# Redesigning an antibody Fv against the BRCT domain of Mycobacterium leprae DNA ligase

The Fv covers a short helix and the loop leading into it on the BRCT domain of Mycobacterium leprae DNA ligase, a surface that mixes exposed tyrosines with charged side chains. All structures and outcomes here come from prediction, not from measured affinities.

Target: SVLPTCEGLTIVVTGSLAGFSRDDAKEAIVARGGKVAGSVSKKIAYVVVGDLPGYKYDKAVELGVPILNEDGFRLLLEQGPPVQQVVD

Starting design: VH: EVQLQQSGAELVKPGASVKLSCTASGFTDDKFYLHWVKQRPEQGLEWIGRIDTEDMDTKYDPKFQGKATITADTSSNTAYLQLSSLTSEDTAVYYCARSLPMLYWGQGTTLTVSS VL: DIVLTQSQKFMSTSVGDRVSVTCKASQNVNINLAWYQQKPGQSPKALIYSASLRHSGVPDRFTGSGSGTDFTLTISNVQSEDLAEYFCQQLSSGTRTFGGGTKLEIK

Predicted structure:
């Protein structure tokens, strides 16, 4: 079993990842409670960017959606989003 | 096989306006960002602005607000850069480029503003 | 505006060497930084995006690194065809800006 590190997150993957096929990346996200979307909007939690990312990468940059490279994606899958240390 | 073909060199007088074009071929994407970049030897590369062809939204560097107008015609796969109130400072090579980062570049159009 | 500073305007090196071109941003741009190569008389060519990702067809001797404000383009095993000017560009939301460029000469 895997931890639900992507629970409540909608994620877009664009471009080619070295260590994941497109299907592998989708399965990894879904297995951890996340959803995969085909287009970028402000409701997207992260855009994972591989090689030759195209319009989705451009849109993420324009909208200020957080961008992860492959290492960041692996970290997200393992640990979930960074813990925000506010309001103690 | 993908190509951005820019219009030819222009020689214009101060105070005039000019409209440069950039025509795309070989691309399969139906949506894209197209950018215009100015290059002078002493100034390097300067981003002018870009258009998002999904909704024709434009953004400009503040230095080019009021100087530059970017438009696009998707039926002809052509983007345009209009420069108004030309001065000698507008003498430069102008490039169109597509995608972020700017992966595909046109060949450049030389604009000379001279009395 | 975000200012990108390439403090080395000129660099000289030899075939086979390793050279590093630096770029410093005035504000945090996360990994939203690209590198371009421009050979004399040619249009710029994209090398690196997202700070460290090579575009397809770019030799693996070109390596981008850094995040936040300090970025480096490293060229290992320099070749004679690497004679060019190199520019960084920030891609953070809002405006886009280029660094002033670094001209690499090969002895």
């Amino acid at each position: 079993s895997v931890l639900p590190t992507c629970e409540g997150l909608t994620i877009v993957v664009t471009g080619s990842l070295a260590g994941f096929s497109r299907d592998d990346a989708k399965e990894a996200i879904v297995a951890r409670g996340g959803k995969v979307a085909g287009s970028v909007s402000k409701k997207i939690a992260y855009v994972v960017v591989g090689d030759l990312p195209g319009y989705k990468y451009d849109k993420a940059v324009e909208l200020g959606v957080p961008i992860l490279n492959e290492d960041g994606f692996r970290l997200l899958l393992e640990q979930g989003p960074p813990v925000q240390q506010v309001v103690d | 096989e993908v190509q951005l073909q820019q219009s030819g060199a222009e020689l214009v007088k101060p105070g005039a306006s000019v409209k440069l074009s950039c025509t795309a071929s070989g691309f399969t994407d139906d949506k894209f960002y197209l950018h215009w970049v100015k290059q002078r030897p002493e100034q390097g590369l300067e981003w002018i602005g870009r258009i998002d062809t999904e909704d024709m939204d434009t953004k400009y560097d503040p230095k080019f607000q009021g100087k530059a107008t970017i438009t696009a015609d998707t039926s002809s796969n052509t983007a345009y850069l209009q420069l108004s109130s030309l001065t000698s400072e507008d003498t430069a090579v102008y490039y169109c480029a597509r995608s972020l980062p700017m992966l595909y570049w046109g060949q450049g159009t030389t604009l000379t503003v001279s009395s | 505006d975000i200012v990108l500073t390439q403090s080395q305007k000129f660099m000289s090196t030899s075939v086979g060497d390793r050279v590093s071109v630096t770029c410093k941003a005035s504000q945090n741009v996360n990994i939203n930084l690209a590198w371009y190569q421009q050979k004399p008389g040619q249009s710029p060519k994209a090398l690196i995006y997202s700070a460290s990702l090579r575009h397809s067809g770019v030799p693996d001797r070109f390596t981008g690194s850094g995040s936040g404000t300090d970025f480096t383009l490293t060229i290992s095993n320099v070749q004679s065809e690497d004679l060019a000017e190199y520019f960084c560009q920030q891609l953070s939301s809002g405006t886009r800006t280029f660094g002033g460029g670094t001209k690499l000469e090969i002895k």

Numbering runs sequentially along each chain. Binder residues are marked heavy or light, and unmarked residues belong to the target.

At the start, heavy K31, Y33, D52 and E54 surround target Y55, with heavy D52 also pairing with K59. Heavy R50, heavy K59 and light R96 form salt bridges with E62. Heavy L100, light Y49 and light S50 meet Y57. Each candidate is built on the incumbent, the best design so far, and compared with it.

## Candidate 1

With heavy P101G in CDR-H3 and light L91S in CDR-L3, predicted binding is stronger. Heavy P101 only grazes Y57, whereas the glycine makes a backbone hydrogen bond to D58. Proline has no amide hydrogen to donate, which may explain the gain, though the two changes are not separated. The smaller light S91 stays marginally in touch with V61 and leaves Y57. Both changes are carried forward.

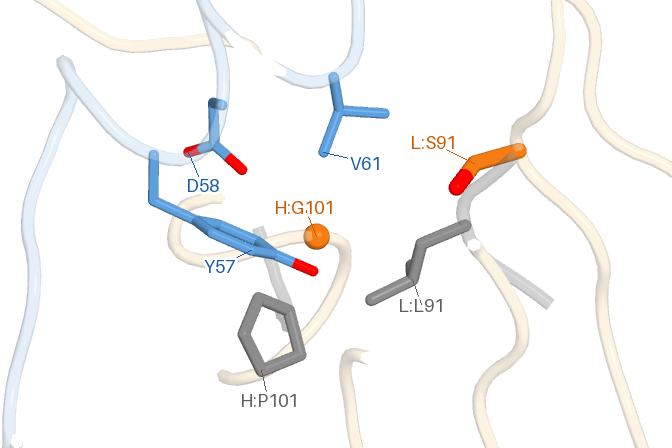
Heavy P101G and light L91S beside target Y57, D58 and V61, with old side chains gray, new ones orange and target residues blue. The close-ups each come from a single predicted structure, whose polar contacts are dashed; some don't hold up in repeat predictions, and the text doesn't count them.

## Candidate 2

Heavy K31E in CDR-H1 and heavy D52Y in CDR-H2 together score below the incumbent. Heavy E31 gives up the lysine's packing on Y55. Heavy Y52 merely brushes K59, losing the aspartate's salt bridge there and its hydrogen bond to Y55. Heavy Y33 and E54 also let go of Y55, so the cost may lie in dismantling this whole cluster.

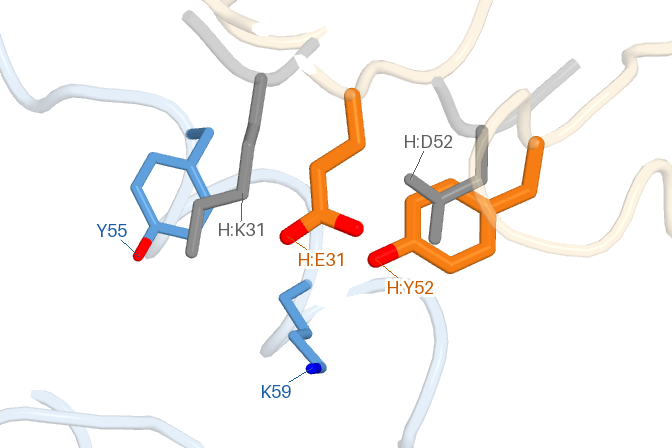
Heavy D52Y and K31E with target Y55 and K59.

## Candidate 3

Pairing heavy S99E in CDR-H3 with light S91N gives a large predicted loss. The original serines sit at the fringes of D58 and V61, respectively. The candidate has no reliable docked structure, so crowding, or repulsion between the glutamate and D58, remains a guess.

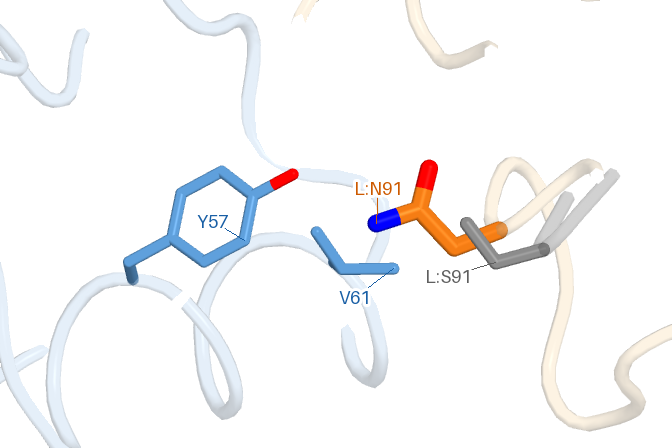
Light S91N, laid onto the earlier design's pose, near target Y57 and V61.

## Candidate 4

Heavy L100F in CDR-H3 with light I31T in CDR-L1 is expected to help. The phenylalanine keeps the leucine's packing on P53 and Y57 and its backbone hydrogen bond to D58, and also reaches V49. A broader nonpolar side chain plausibly fills this patch better. Light Y49 trades P53 for V49, light T31 loses the isoleucine's contact with I67, and light S50 stops hydrogen bonding to Y57. The pair becomes part of the incumbent.

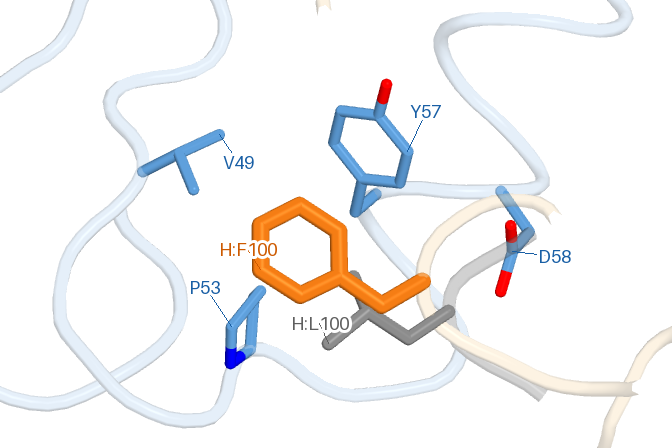
Heavy L100F with target V49, P53, Y57 and D58.

## Candidate 5

A candidate with heavy F32I in CDR-H1 and heavy G101N is expected to be a much weaker binder. In the incumbent, heavy F32 skims Y55 and heavy G101 bonds to D58 through its backbone. No placement of the new Fv is trustworthy, so contacts cannot explain the result, although either change could distort its loop.

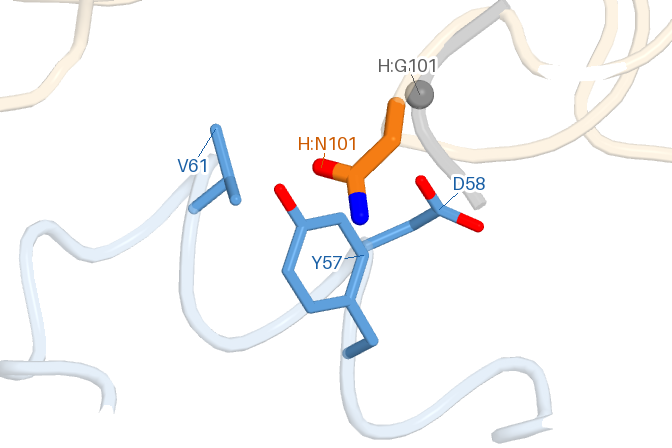
Heavy G101N, laid onto the earlier design's pose, near target Y57, D58 and V61.

## Candidate 6

Heavy F100Y and light R96F, in CDR-L3, score far below the incumbent. Light F96 loses the arginine's salt bridge to E62, and the Fv shifts. Heavy Y100 only brushes L52 and P53, and neither it nor heavy G101 retains a backbone bond to D58. Heavy Y33 and S99 gain hydrogen bonds to E62 and D58, respectively, but heavy D52 now lies near the like-charged E62. Either the added hydroxyl or the missing charge could be responsible.

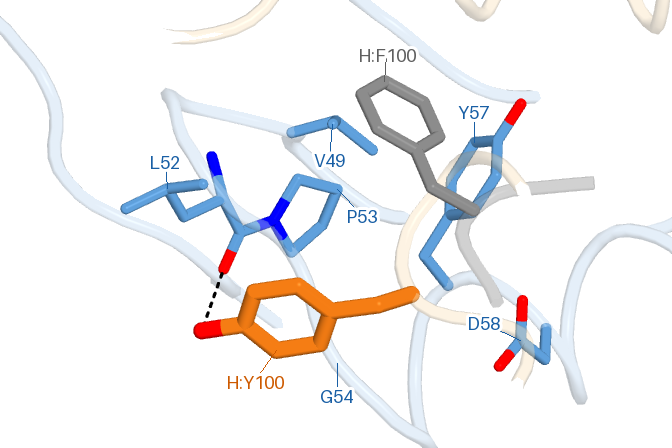
Heavy F100Y with target V49, L52, P53, G54, Y57 and D58.

## Candidate 7

Predicted binding is much weaker with heavy Y33F in CDR-H1 and light R96L. Heavy F33 packs on Y55, D58, K59 and E62, just as the tyrosine does. Light L96 cannot pair with E62, heavy D52 again approaches that acid, and heavy F100 slips from V49, P53 and Y57 to G54. The parallel with candidate 6 suggests that the arginine balances charge and helps hold the Fv in register.

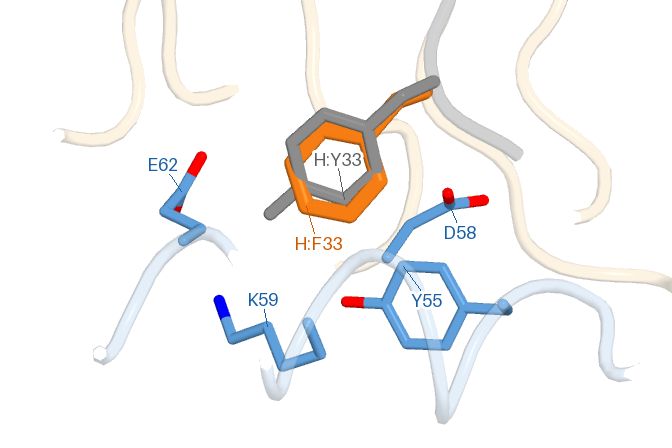
Heavy Y33F with target Y55, D58, K59 and E62.

## Candidate 8

Heavy F100H plus light S56R in CDR-L2 is expected to hurt badly. Light R56 packs on L52, where the serine just skims D51, and light S50 regains its bond to Y57. Heavy H100, however, makes only glancing contact with P53, G54 and D58, and light Y49 leaves V49. A smaller, more polar ring seems a poor substitute for phenylalanine on this patch.

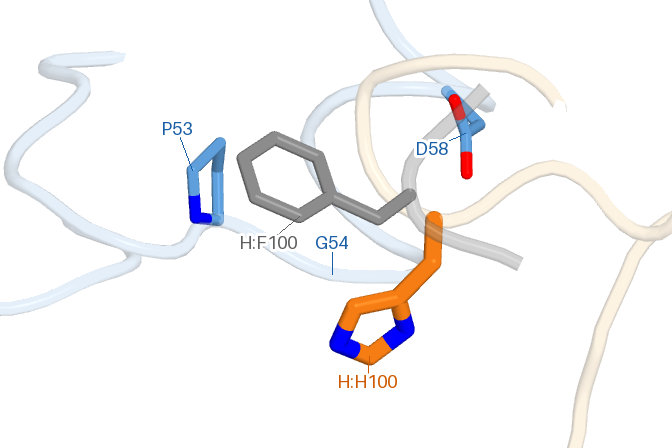
Heavy F100H, with the old binder laid onto the new pose, near target P53, G54 and D58.

## Candidate 9

Heavy R50K and D52W, both in CDR-H2, leave predicted binding about the same. The lysine preserves the salt bridge to E62. The tryptophan packs on Y55 and K59 without the aspartate's polar bonds, while heavy Y33 and E54 lose Y55. Its broad ring may compensate, so the aspartate appears replaceable in this setting. The incumbent stays.

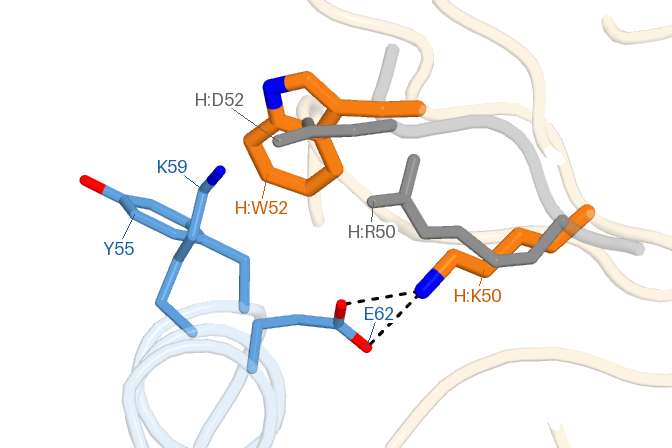
Heavy D52W and R50K with target Y55, K59 and E62.

## Candidate 10

Combining heavy G101S with light L53F in CDR-L2 brings a predicted loss. Heavy S101 keeps the backbone bond to D58 and adds packing on Y57, while light F53 rests on N69 as the leucine does. Heavy F100 loses V49, perhaps because the serine nudges the loop, but neither change is isolated.

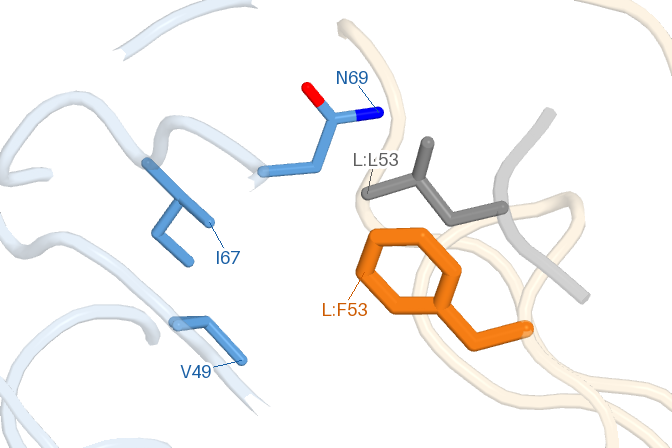
Light L53F with target V49, I67 and N69.

## Candidate 11

With heavy D52W and F100N, the Fv is expected to be a weaker binder. Heavy N100 keeps the backbone bond to D58 and bonds to the backbone of G54, but abandons V49, P53 and Y57. Light Y49 picks up P53 and the backbone of G50. Heavy W52 packs only on Y55, again at the expense of heavy Y33 and E54. Since the tryptophan is tolerated in candidate 9, the missing phenylalanine is the likelier cause.

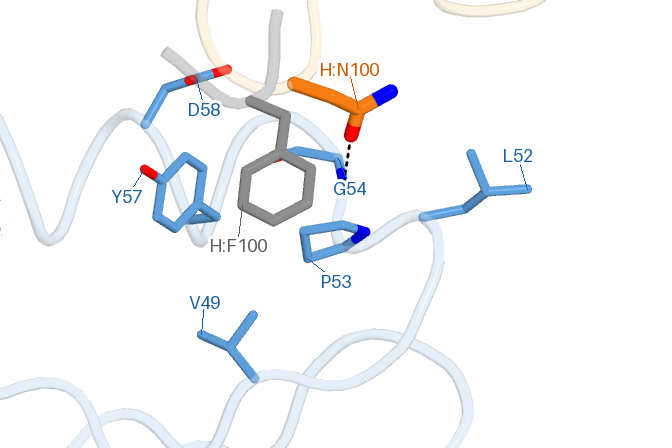
Heavy F100N with target V49, L52, P53, G54, Y57 and D58.

## Candidate 12

Heavy D52M with heavy F100D scores below the incumbent. The methionine packs on Y55 but offers no charge to K59, and heavy E54 loses its packing on Y55. Heavy D100 bonds to G54 and D58 as the asparagine does. Light Y49 again finds G50 and P53, and light L53 reaches V49. These additions apparently do not repay the lost ring packing and salt bridge.

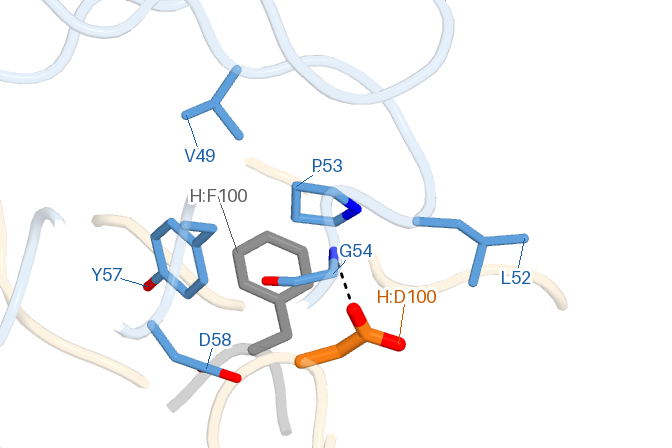
Heavy F100D with target V49, L52, P53, G54, Y57 and D58.

## Candidate 13

A large predicted loss follows heavy K31W and heavy E54Y, in CDR-H1 and CDR-H2. Both original residues pack on Y55, and the glutamate also hydrogen bonds to it. Bulky rings might crowd that tyrosine, but the modelled complex is too uncertain to tell.

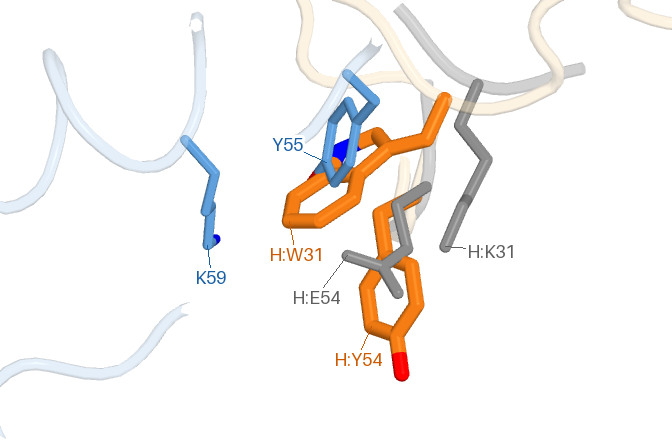
Heavy K31W and E54Y, laid onto the earlier design's pose, near target Y55 and K59.

## Candidate 14

Heavy D52S and the framework change light Y49L are expected to hurt. The short heavy S52 scarcely reaches Y55 and loses K59. Light L49 holds Y57 but not V49, which heavy F100 also loses as the Fv shifts. Light L53 moves from N69 to G50, and light S52 bonds to N69. Shrinking side chains at both ends of the interface may loosen the fit.

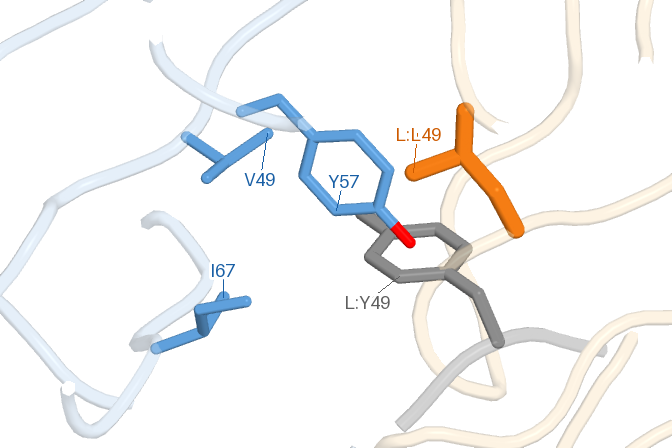
Light Y49L with target V49, Y57 and I67.

## Candidate 15

For heavy F32I with heavy S99D, predicted binding is far weaker. The faint original contacts, with Y55 and D58 respectively, disappear, and light Y49 leaves V49. So little lost contact does not explain the size of the drop. Candidates 3 and 5 also fare badly with an acid at heavy 99 or isoleucine at heavy 32, hinting that these positions support loop shape.

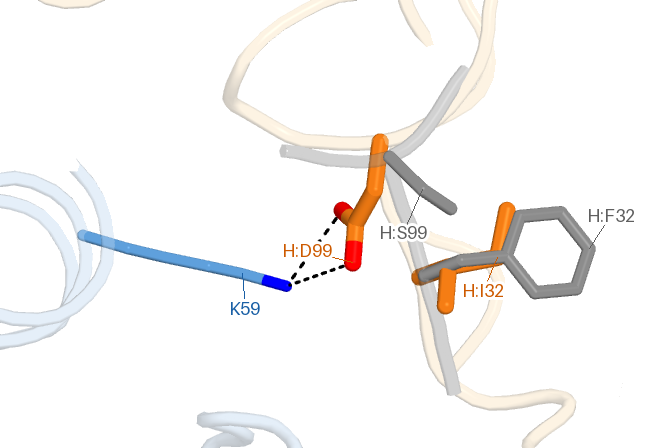
Heavy S99D and F32I, with the old binder laid onto the new pose, near target K59.

## Candidate 16

Heavy D52Y and F100I score far below the incumbent. The isoleucine retains P53, Y57 and the backbone bond to D58 but falls short of V49. Heavy Y52 only skirts Y55 and K59, and heavy Y33 and E54 lose Y55, as in candidate 2. Light Y49 gains G50 and P53, and light L53 gains V49, evidently too little to offset the losses.

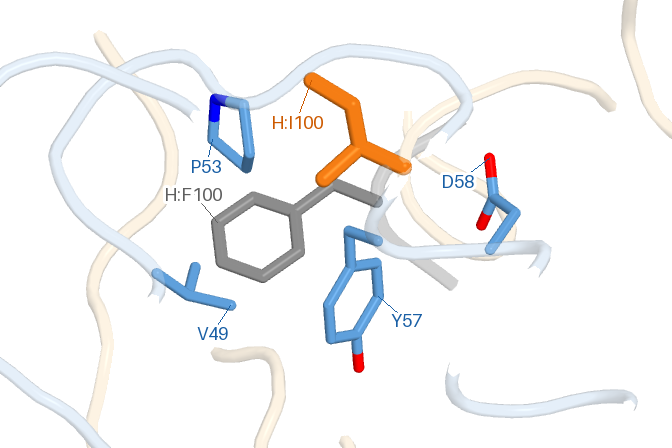
Heavy F100I with target V49, P53, Y57 and D58.

## Candidate 17

Heavy D29E in CDR-H1 with light L53F yields a predicted gain. The longer heavy E29 just reaches P53, G54 and Y55, where the aspartate has no lasting contact. Light F53 extends the leucine's packing on N69 to I67 and L68. It lacks this wider contact in candidate 10, so any benefit seems to depend on the accompanying residues. Both changes are kept.

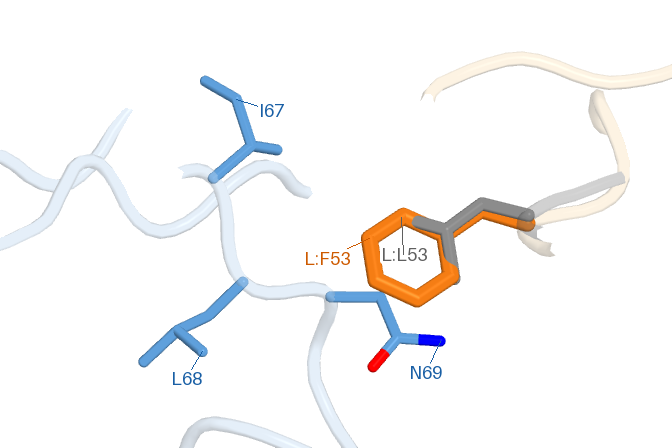
Light L53F with target I67, L68 and N69.

## The resulting design

Candidate 17 is the best overall, carrying heavy D29E, L100F and P101G and light I31T, L53F and L91S. It is expected to be a much stronger binder than the starting Fv, and its interface is modelled with confidence.

Final design: VH: EVQLQQSGAELVKPGASVKLSCTASGFTEDKFYLHWVKQRPEQGLEWIGRIDTEDMDTKYDPKFQGKATITADTSSNTAYLQLSSLTSEDTAVYYCARSFGMLYWGQGTTLTVSS VL: DIVLTQSQKFMSTSVGDRVSVTCKASQNVNTNLAWYQQKPGQSPKALIYSASFRHSGVPDRFTGSGSGTDFTLTISNVQSEDLAEYFCQQSSSGTRTFGGGTKLEIK

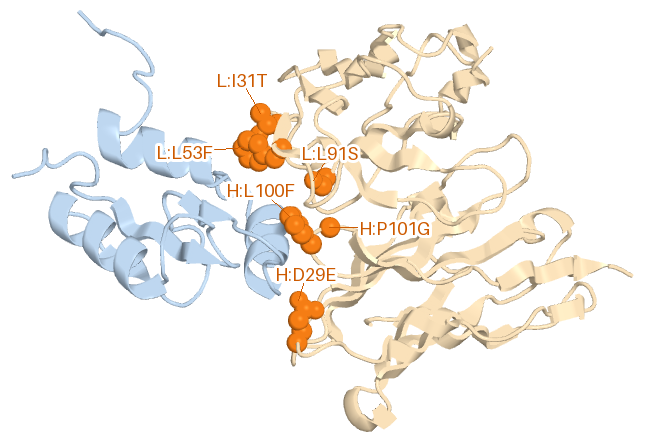
The whole final complex, with the target pale blue, the binder pale orange and side chains that differ from the start as orange spheres.

## What this target wants

Because changes come in pairs, single-position preferences are inferences. The predictions favor a nonpolar ring at heavy 100 against V49, P53 and Y57, flanked by light Y49. Glycine at heavy 101 suits the backbone bonding to D58, and phenylalanine at light 53 can extend the interface over I67, L68 and N69.

They also favor positive charges at light 96 and heavy 50 facing E62, with lysine appearing acceptable at the latter. Heavy K31, Y33, D52 and E54 enclose Y55, and heavy D52 pairs with K59. Tryptophan can stand in for that aspartate alongside heavy K50, without a predicted gain.

The predictions argue against polar residues at heavy 100, uncharged ones at light 96, acids at heavy 99, isoleucine at heavy 32, tyrosine at heavy 52, and bulky rings at heavy 31 and 54 together.